# Editing a nanobody against a Rickettsia AsnC/Lrp protein

The surface this nanobody covers is mostly helical, a patch of nonpolar and aromatic side chains mixed with polar and charged ones. It belongs to a Rickettsia transcription regulator, an AsnC/Lrp ligand binding domain-containing protein. Every complex here is modeled, and every binding outcome is a prediction rather than a measurement.

Target sequence: MKKKENEQIYKTAFQGLSYIVIRFKKIDFDIILPFIKKFINLDKSCVHIYTDSFLVNIAIMIPELREKVIPFLKKTKSPYLKEIQALNH

Starting nanobody: QVQLVESGGGSVQAGGSLRLSCVASGDTFSIRLLGWFRQAPGKEREGVAALITSDGSTYYADSVKGRFTVSLDNAKNTVYLQMNSLKPEDTALYYCAAIALSSDPDNPFLPELYWGQGTQVTVSA

In silico complex, binder last:
Amino acid sequence: MKKKENEQIYKTAFQGLSYIVIRFKKIDFDIILPFIKKFINLDKSCVHIYTDSFLVNIAIMIPELREKVIPFLKKTKSPYLKEIQALNH
Amino acid sequence: QVQLVESGGGSVQAGGSLRLSCVASGDTFSIRLLGWFRQAPGKEREGVAALITSDGSTYYADSVKGRFTVSLDNAKNTVYLQMNSLKPEDTALYYCAAIALSSDPDNPFLPELYWGQGTQVTVSA
Repeated sequence: MKKKENEQIYKTAFQGLSYIVIRFKKIDFDIILPFIKKFINLDKSCVHIYTDSFLVNIAIMIPELREKVIPFLKKTKSPYLKEIQALNH
Repeated sequence: QVQLVESGGGSVQAGGSLRLSCVASGDTFSIRLLGWFRQAPGKEREGVAALITSDGSTYYADSVKGRFTVSLDNAKNTVYLQMNSLKPEDTALYYCAAIALSSDPDNPFLPELYWGQGTQVTVSA
């Protein structure tokens, strides 16, 4: 019930953050890091998927943050981890 | 949805060259990463080369740097892997992969991973 309403709020927030990453190719990682840590373990359903998707978008679009994001992609057990690691050379 | 079809595999002697092609079709403007991966028998699949479509930047595994070149022809929606100075250890099944962003209005920007069927490269001593 209320979990599903919170899930939609988190989905919308991470979609907005992904848009900023894709559009502007820039984000302050130190500001977003506490939110990543909070949500990476919060829920196994849509929140986990959107957290992982946001991290993947950072890794693709912002090369200087790629190394910082990879440990979190390992934590999410991202299905894109090997493809992202191919960019790390 | 994206479909990937590889071609150009074959058998060559060490020191030879091959050029792999991967034709992308479907929602190709959504593709953000195009890559080449390979898997030799009994080994894990490994990244070989990758290209980011937004800025054209390229990345290579250390084992292929200076020998392999990845490139993209946007007009043909085709990514190439030029493989020069081939070695027997390059023998593997080579896969094209793409990460595209979902255009679903309910789930925008979700990554979607697509794979081709693979093309065999065999390098004899």

Numbering runs sequentially along each chain, without an antibody scheme. Initially, the binder's CDR3 loop spans the target from Lys11 and Tyr19 across Asn57 to Tyr80. CDR1 and CDR2 meet the target's Leu87, while the framework meets its Lys82, Glu83 and Ala86. Each mutant is made from, and compared with, the best design so far: the incumbent.

## I52W

Replacing Ile52 in CDR2 with tryptophan sends computed binding sharply down. Isoleucine rests against the target's Leu87, whereas tryptophan meets Ile60 and Arg66 and hydrogen-bonds to the Ile60 backbone. Among other shifts, the binder's Tyr59 loses its hydrogen bond to Arg66, so the bulky ring may be disturbing its neighbors.

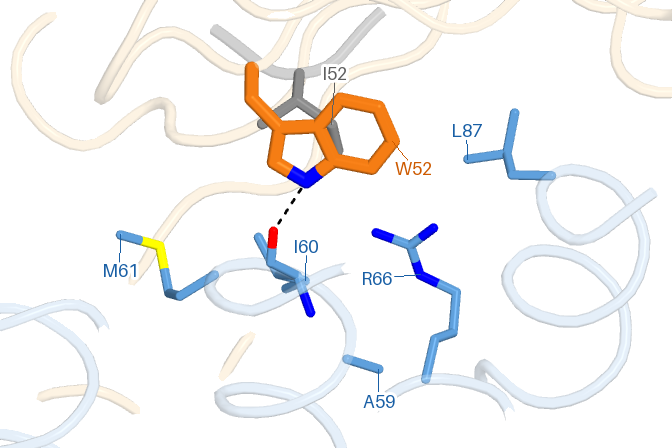
I52W near target Ile60, Arg66 and Leu87, with the old side chain gray, the new one orange and target residues blue. Only one of the repeated predictions is pictured each time, with dashes for its possible hydrogen bonds; some don't hold up in repeat predictions, and the text doesn't count them.

## R32F

With phenylalanine in place of Arg32 in CDR1, computed binding falls steeply. Arginine only grazes the target's Ile60 and Met61, yet the mutant cannot be placed reliably on the target. Such light contacts do not explain the loss.

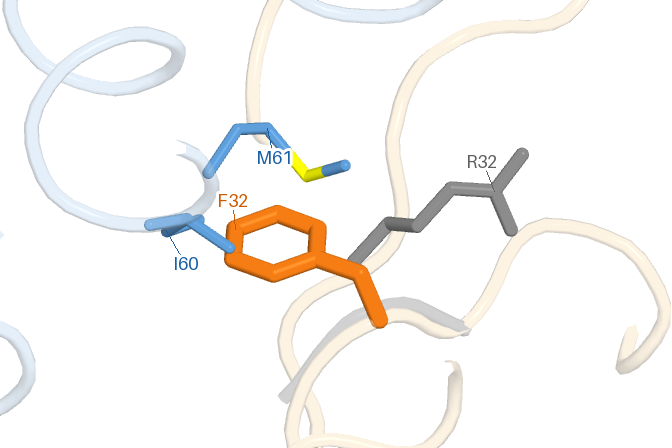
R32F overlaid on the incumbent's pose, beside target Ile60 and Met61.

## P111D

Aspartate replaces Pro111 in CDR3, and computed binding goes far down. Proline nestles against the target's Ser53, Val56 and Tyr80, with a backbone hydrogen bond to Tyr80. The mutant has no dependable pose, plausibly because it puts a charge in a partly nonpolar site and loosens the loop.

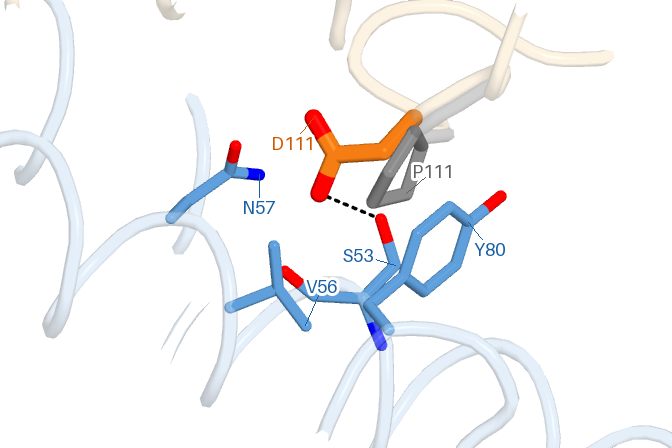
P111D among target Ser53, Val56, Asn57 and Tyr80.

## D106E and P111E

Putting glutamate at both Asp106 and Pro111 in CDR3 lowers computed binding greatly. In the incumbent, the Asp106 backbone hydrogen-bonds to the target's Lys11 and Gln15; the mutant's contacts are uncertain. The result echoes P111D, although these two edits cannot be judged separately.

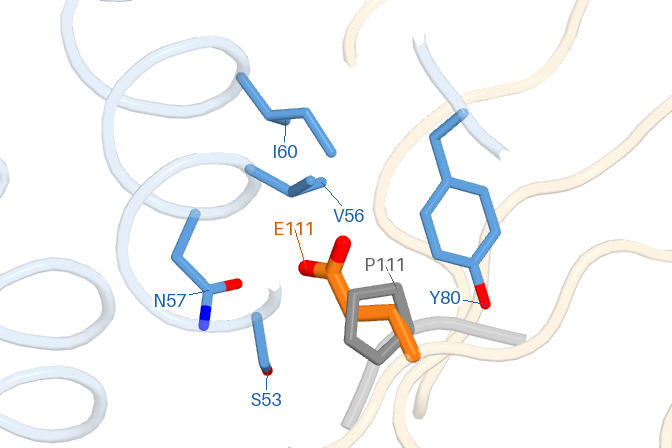
P111E with target Ser53, Val56, Ile60 and Tyr80.

## S54V

Computed binding goes down when Ser54 in CDR2 becomes valine. Serine hardly reaches the target's Lys25 and Met61, and valine presses against both. Elsewhere, however, the binder's Asp106 loses its backbone hydrogen bond to target Gln15, so the added packing may come at the expense of the wider fit.

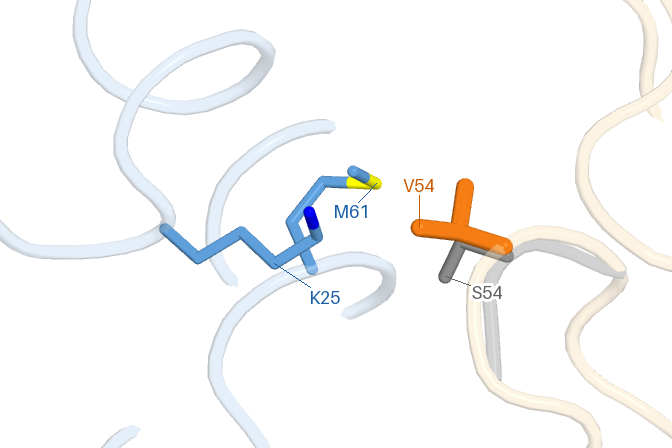
S54V beside target Lys25 and Met61.

## L33P and I99G

This mutant pairs proline for Leu33 in CDR1 with glycine for Ile99 in CDR3, and computed binding plunges. Leucine had touched the target's Leu87, and isoleucine its Ile60, Tyr80 and Glu83. No trustworthy pose emerges. Lost nonpolar packing, a backbone strained by proline, or both could be responsible.

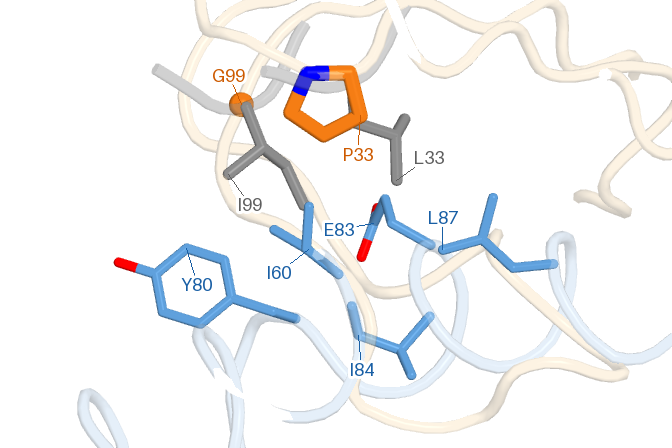
L33P and I99G overlaid on the incumbent's pose, near target Ile60, Tyr80, Glu83 and Leu87.

## N107L

Swapping Asn107 in CDR3 for leucine brings computed binding down. Asparagine hydrogen-bonds to the target's Lys11 and Tyr50, while leucine, similar in size but nonpolar, merely brushes them. The neighboring loop residues also lose a hydrogen bond to target Gln15 and contact with Ser18, suggesting a less well seated loop.

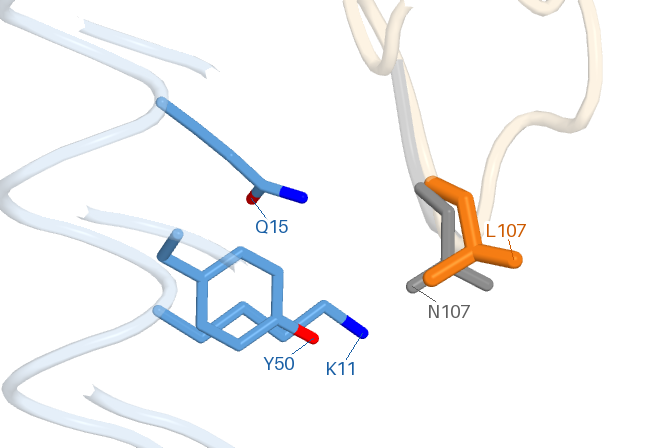
N107L near target Lys11, Gln15 and Tyr50.

## R32K and P108G

Lysine replaces the binder's Arg32, glycine replaces its Pro108, and computed binding drops a long way. The mutant's placement is unresolved. Proline had leaned on the target's Gln15, and glycine may leave CDR3 too flexible, but the shorter side chain near target Ile60 and Met61 could matter too.

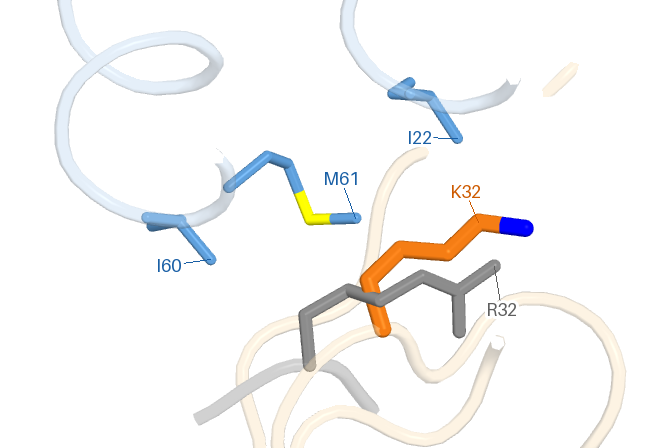
R32K with target Ile22, Ile60 and Met61.

## Y59M

Changing Tyr59 in CDR2 to methionine takes computed binding far down. Tyrosine hydrogen-bonds to the target's Arg66 and lies against Leu87. Methionine offers neither a hydroxyl nor a flat ring, which may be why no convincing complex appears.

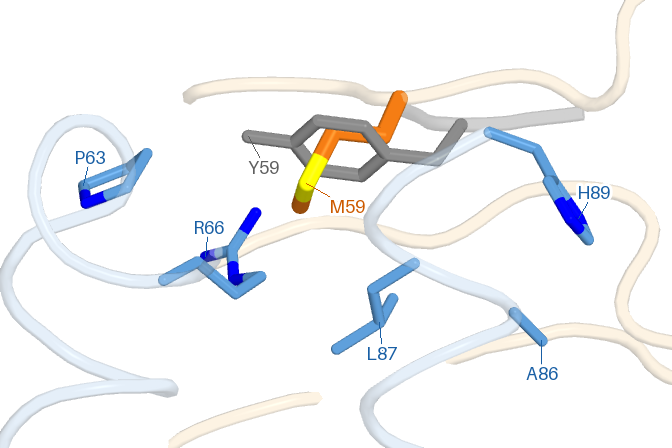
Y59M near target Pro63, Arg66 and Leu87.

## P108Y and F109G

Tyrosine replaces Pro108 and glycine replaces Phe109 in CDR3, and computed binding goes up. Tyr108 gives up proline's contact with target Gln15 and takes over the patch that phenylalanine covered: Ser18, Tyr19 and Ile22. Gly109 keeps the backbone hydrogen bond to target Asn57.

The binder's Leu101 also gains contact with target Asn57 and Met61, and its Arg32 settles against Met61. Moving the aromatic ring one position along may let the loop sit closer, though neither edit can be credited alone. This mutant becomes the incumbent.

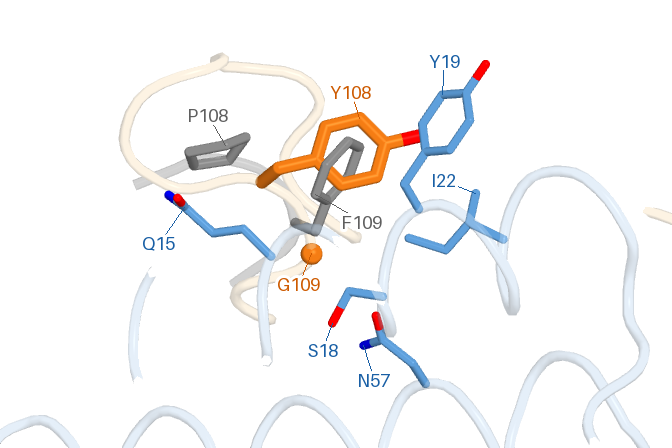
P108Y and F109G with target Gln15, Ser18, Tyr19, Ile22 and Asn57.

## Y59R

Arginine in place of the binder's Tyr59 drives computed binding sharply down. It touches the target's Leu87 and His89 and hydrogen-bonds to the Leu87 backbone. But it also brings a positive charge close to target Arg66, tyrosine's former hydrogen-bond partner, and that exchange probably outweighs the new contacts.

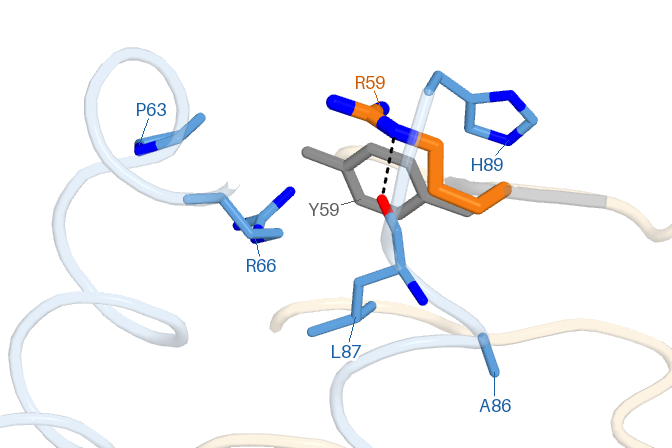
Y59R beside target Arg66, Leu87 and His89.

## S54V with Tyr108 and Gly109 in place

On the updated incumbent, valine for Ser54 cuts computed binding heavily. It again fills out the contact with target Lys25 and Met61. This time the binder's Ile99 loses target Tyr80 and Glu83, and its Leu101 loses Asn57. In both backgrounds, a local gain accompanies losses in CDR3.

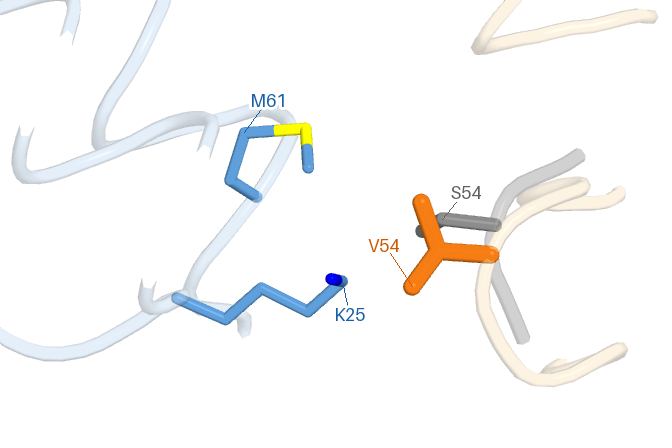
S54V with target Lys25 and Met61.

## R32L

Computed binding tumbles when leucine replaces the binder's Arg32. Arginine now rests on the target's Met61, a seemingly suitable partner for leucine, yet the mutant finds no reliable pose. Together with R32F, this suggests that arginine's reach or charge matters in a way the contacts do not reveal.

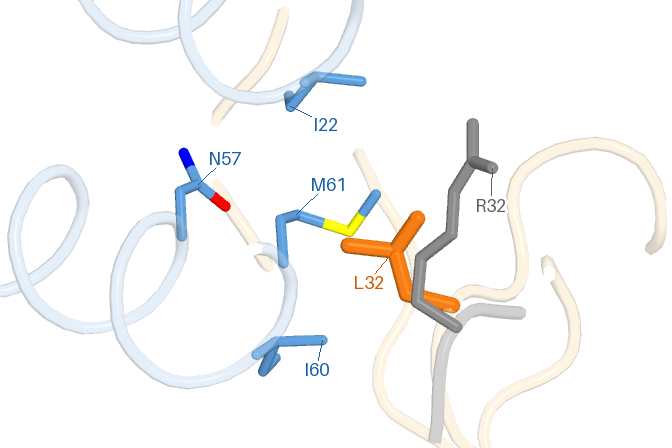
R32L near target Ile22, Asn57, Ile60 and Met61.

## I52V

Trimming Ile52 in CDR2 to valine raises computed binding. Valine keeps the contact with the target's Leu87, and the binder's Leu33 now reaches target Ile60. Given the tryptophan result, a compact side chain here seems to leave its neighbors room to settle. The edit joins the incumbent.

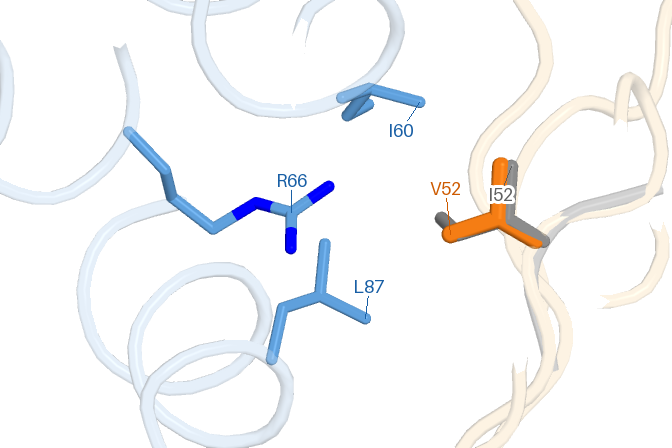
I52V among target Ile60, Arg66 and Leu87.

## Y108P

Returning the binder's Tyr108 to proline sends computed binding far down. With Gly109 retained, neither position has an aromatic ring for the target's Ser18, Tyr19 and Ile22, and the pose becomes uncertain. The earlier double edit evidently depends on its tyrosine.

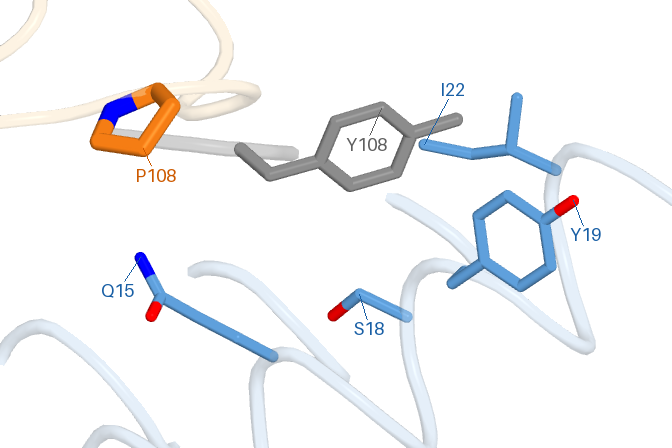
Y108P overlaid on the incumbent's pose, near target Ser18, Tyr19 and Ile22.

## Y59R with Val52 in place

Arginine replaces Tyr59 in the binder that now carries Val52, and computed binding goes down. Contact with the target's Leu87 survives, but the positive charge again sits near Arg66, so repulsion remains a likely cause. The binder's Ala50 picks up target Ala86, while its Leu33 loses Ile60.

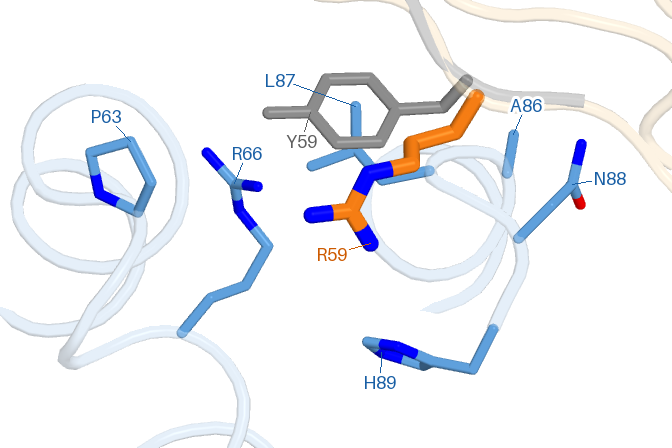
Y59R with target Arg66, Ala86 and Leu87.

## Y108R

A large fall in computed binding follows the change of the binder's Tyr108 to arginine. The mutant cannot be positioned with confidence. A flexible, charged side chain is probably a poor substitute for a ring lying against the target's Ser18, Tyr19 and Ile22.

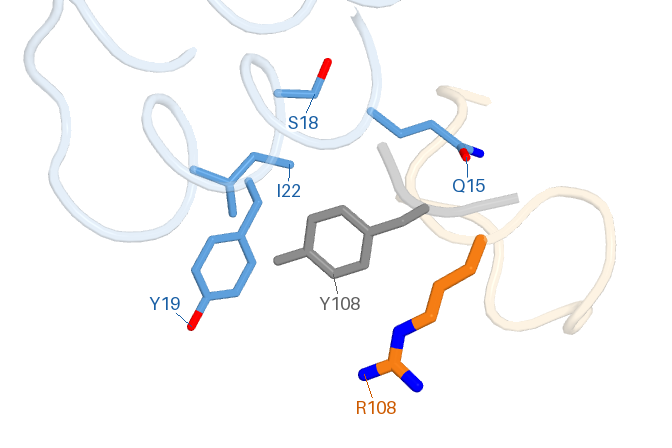
Y108R overlaid on the incumbent's pose, beside target Ser18, Tyr19 and Ile22.

## L33F

Enlarging Leu33 in CDR1 to phenylalanine moves computed binding up. The ring keeps the target's Leu87 and trades Ile60 for Glu83, which the binder's Trp115 no longer touches. A broader nonpolar face may fit this target helix better, even though the contacts are mostly rearranged. The incumbent takes on this edit.

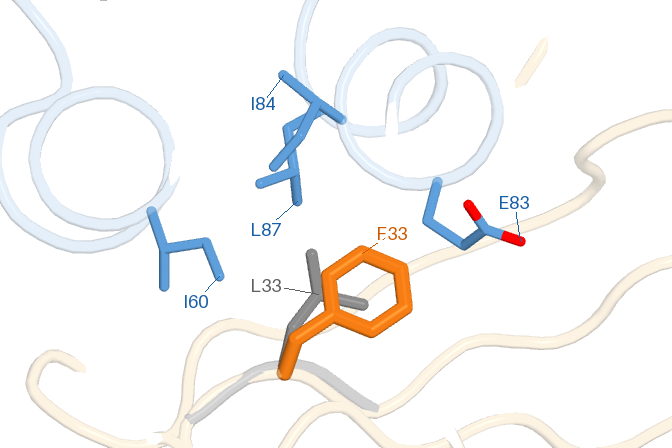
L33F among target Ile60, Glu83, Ile84 and Leu87.

## Y59F

Phenylalanine replaces the binder's Tyr59, and computed binding goes steeply down. The edit removes only a hydroxyl, leaving a ring that could still cover the target's Leu87, yet no credible pose results. That points to the hydrogen bond with target Arg66 as an important part of tyrosine's role.

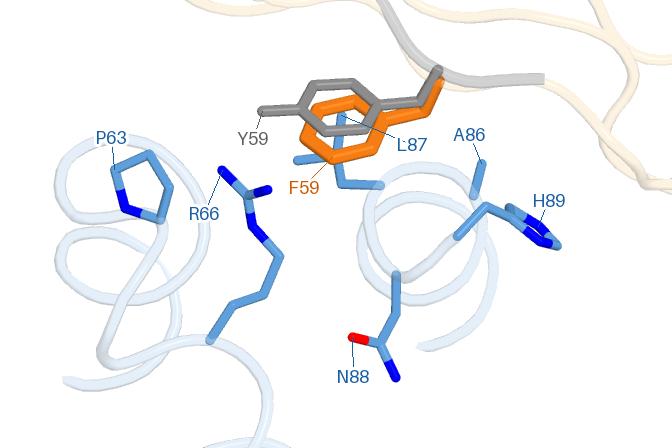
Y59F overlaid on the incumbent's pose, near target Arg66 and Leu87.

## The final design

The best design carries L33F, I52V, P108Y and F109G. Its computed binding is far above that of the starting nanobody, and its interface is predicted with confidence.

Final sequence: QVQLVESGGGSVQAGGSLRLSCVASGDTFSIRFLGWFRQAPGKEREGVAALVTSDGSTYYADSVKGRFTVSLDNAKNTVYLQMNSLKPEDTALYYCAAIALSSDPDNYGLPELYWGQGTQVTVSA

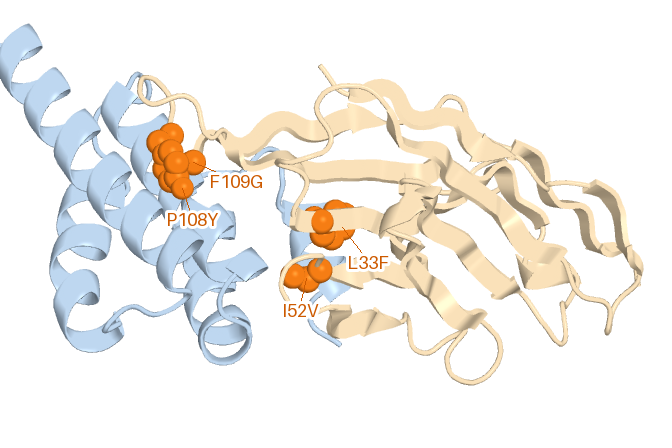
The final complex, with the target pale blue, the binder pale orange and side chains that differ from the start as orange spheres.

## What this target wants from a binder

In CDR3, the predictions favor an aromatic ring over the target's Ser18, Tyr19 and Ile22, best supplied here by Tyr108 paired with Gly109. They also favor Pro111 against target Val56 and Tyr80. The loop's Ile99, Leu101 and Leu113 add nonpolar packing, while its backbone hydrogen-bonds to target Lys11, Gln15, Asn57 and Tyr80.

Around the target's Leu87, the models prefer a binder with a large ring at position 33, a compact nonpolar residue at 52 and tyrosine at 59, hydrogen-bonded to target Arg66. They keep the binder's Arg32 beside target Met61. Framework Phe37 rests on target Glu83 and Ala86, and framework Glu44 forms a salt bridge with Lys82, though neither position is tested by an edit.

The predictions argue against acidic residues at binder position 111, leucine at 107, nonpolar replacements at 32 and added bulk at 52 or 54. They likewise disfavor leaving the target's Tyr19 patch without a ring, or meeting its Arg66 with a positive charge or a side chain that lacks tyrosine's hydroxyl.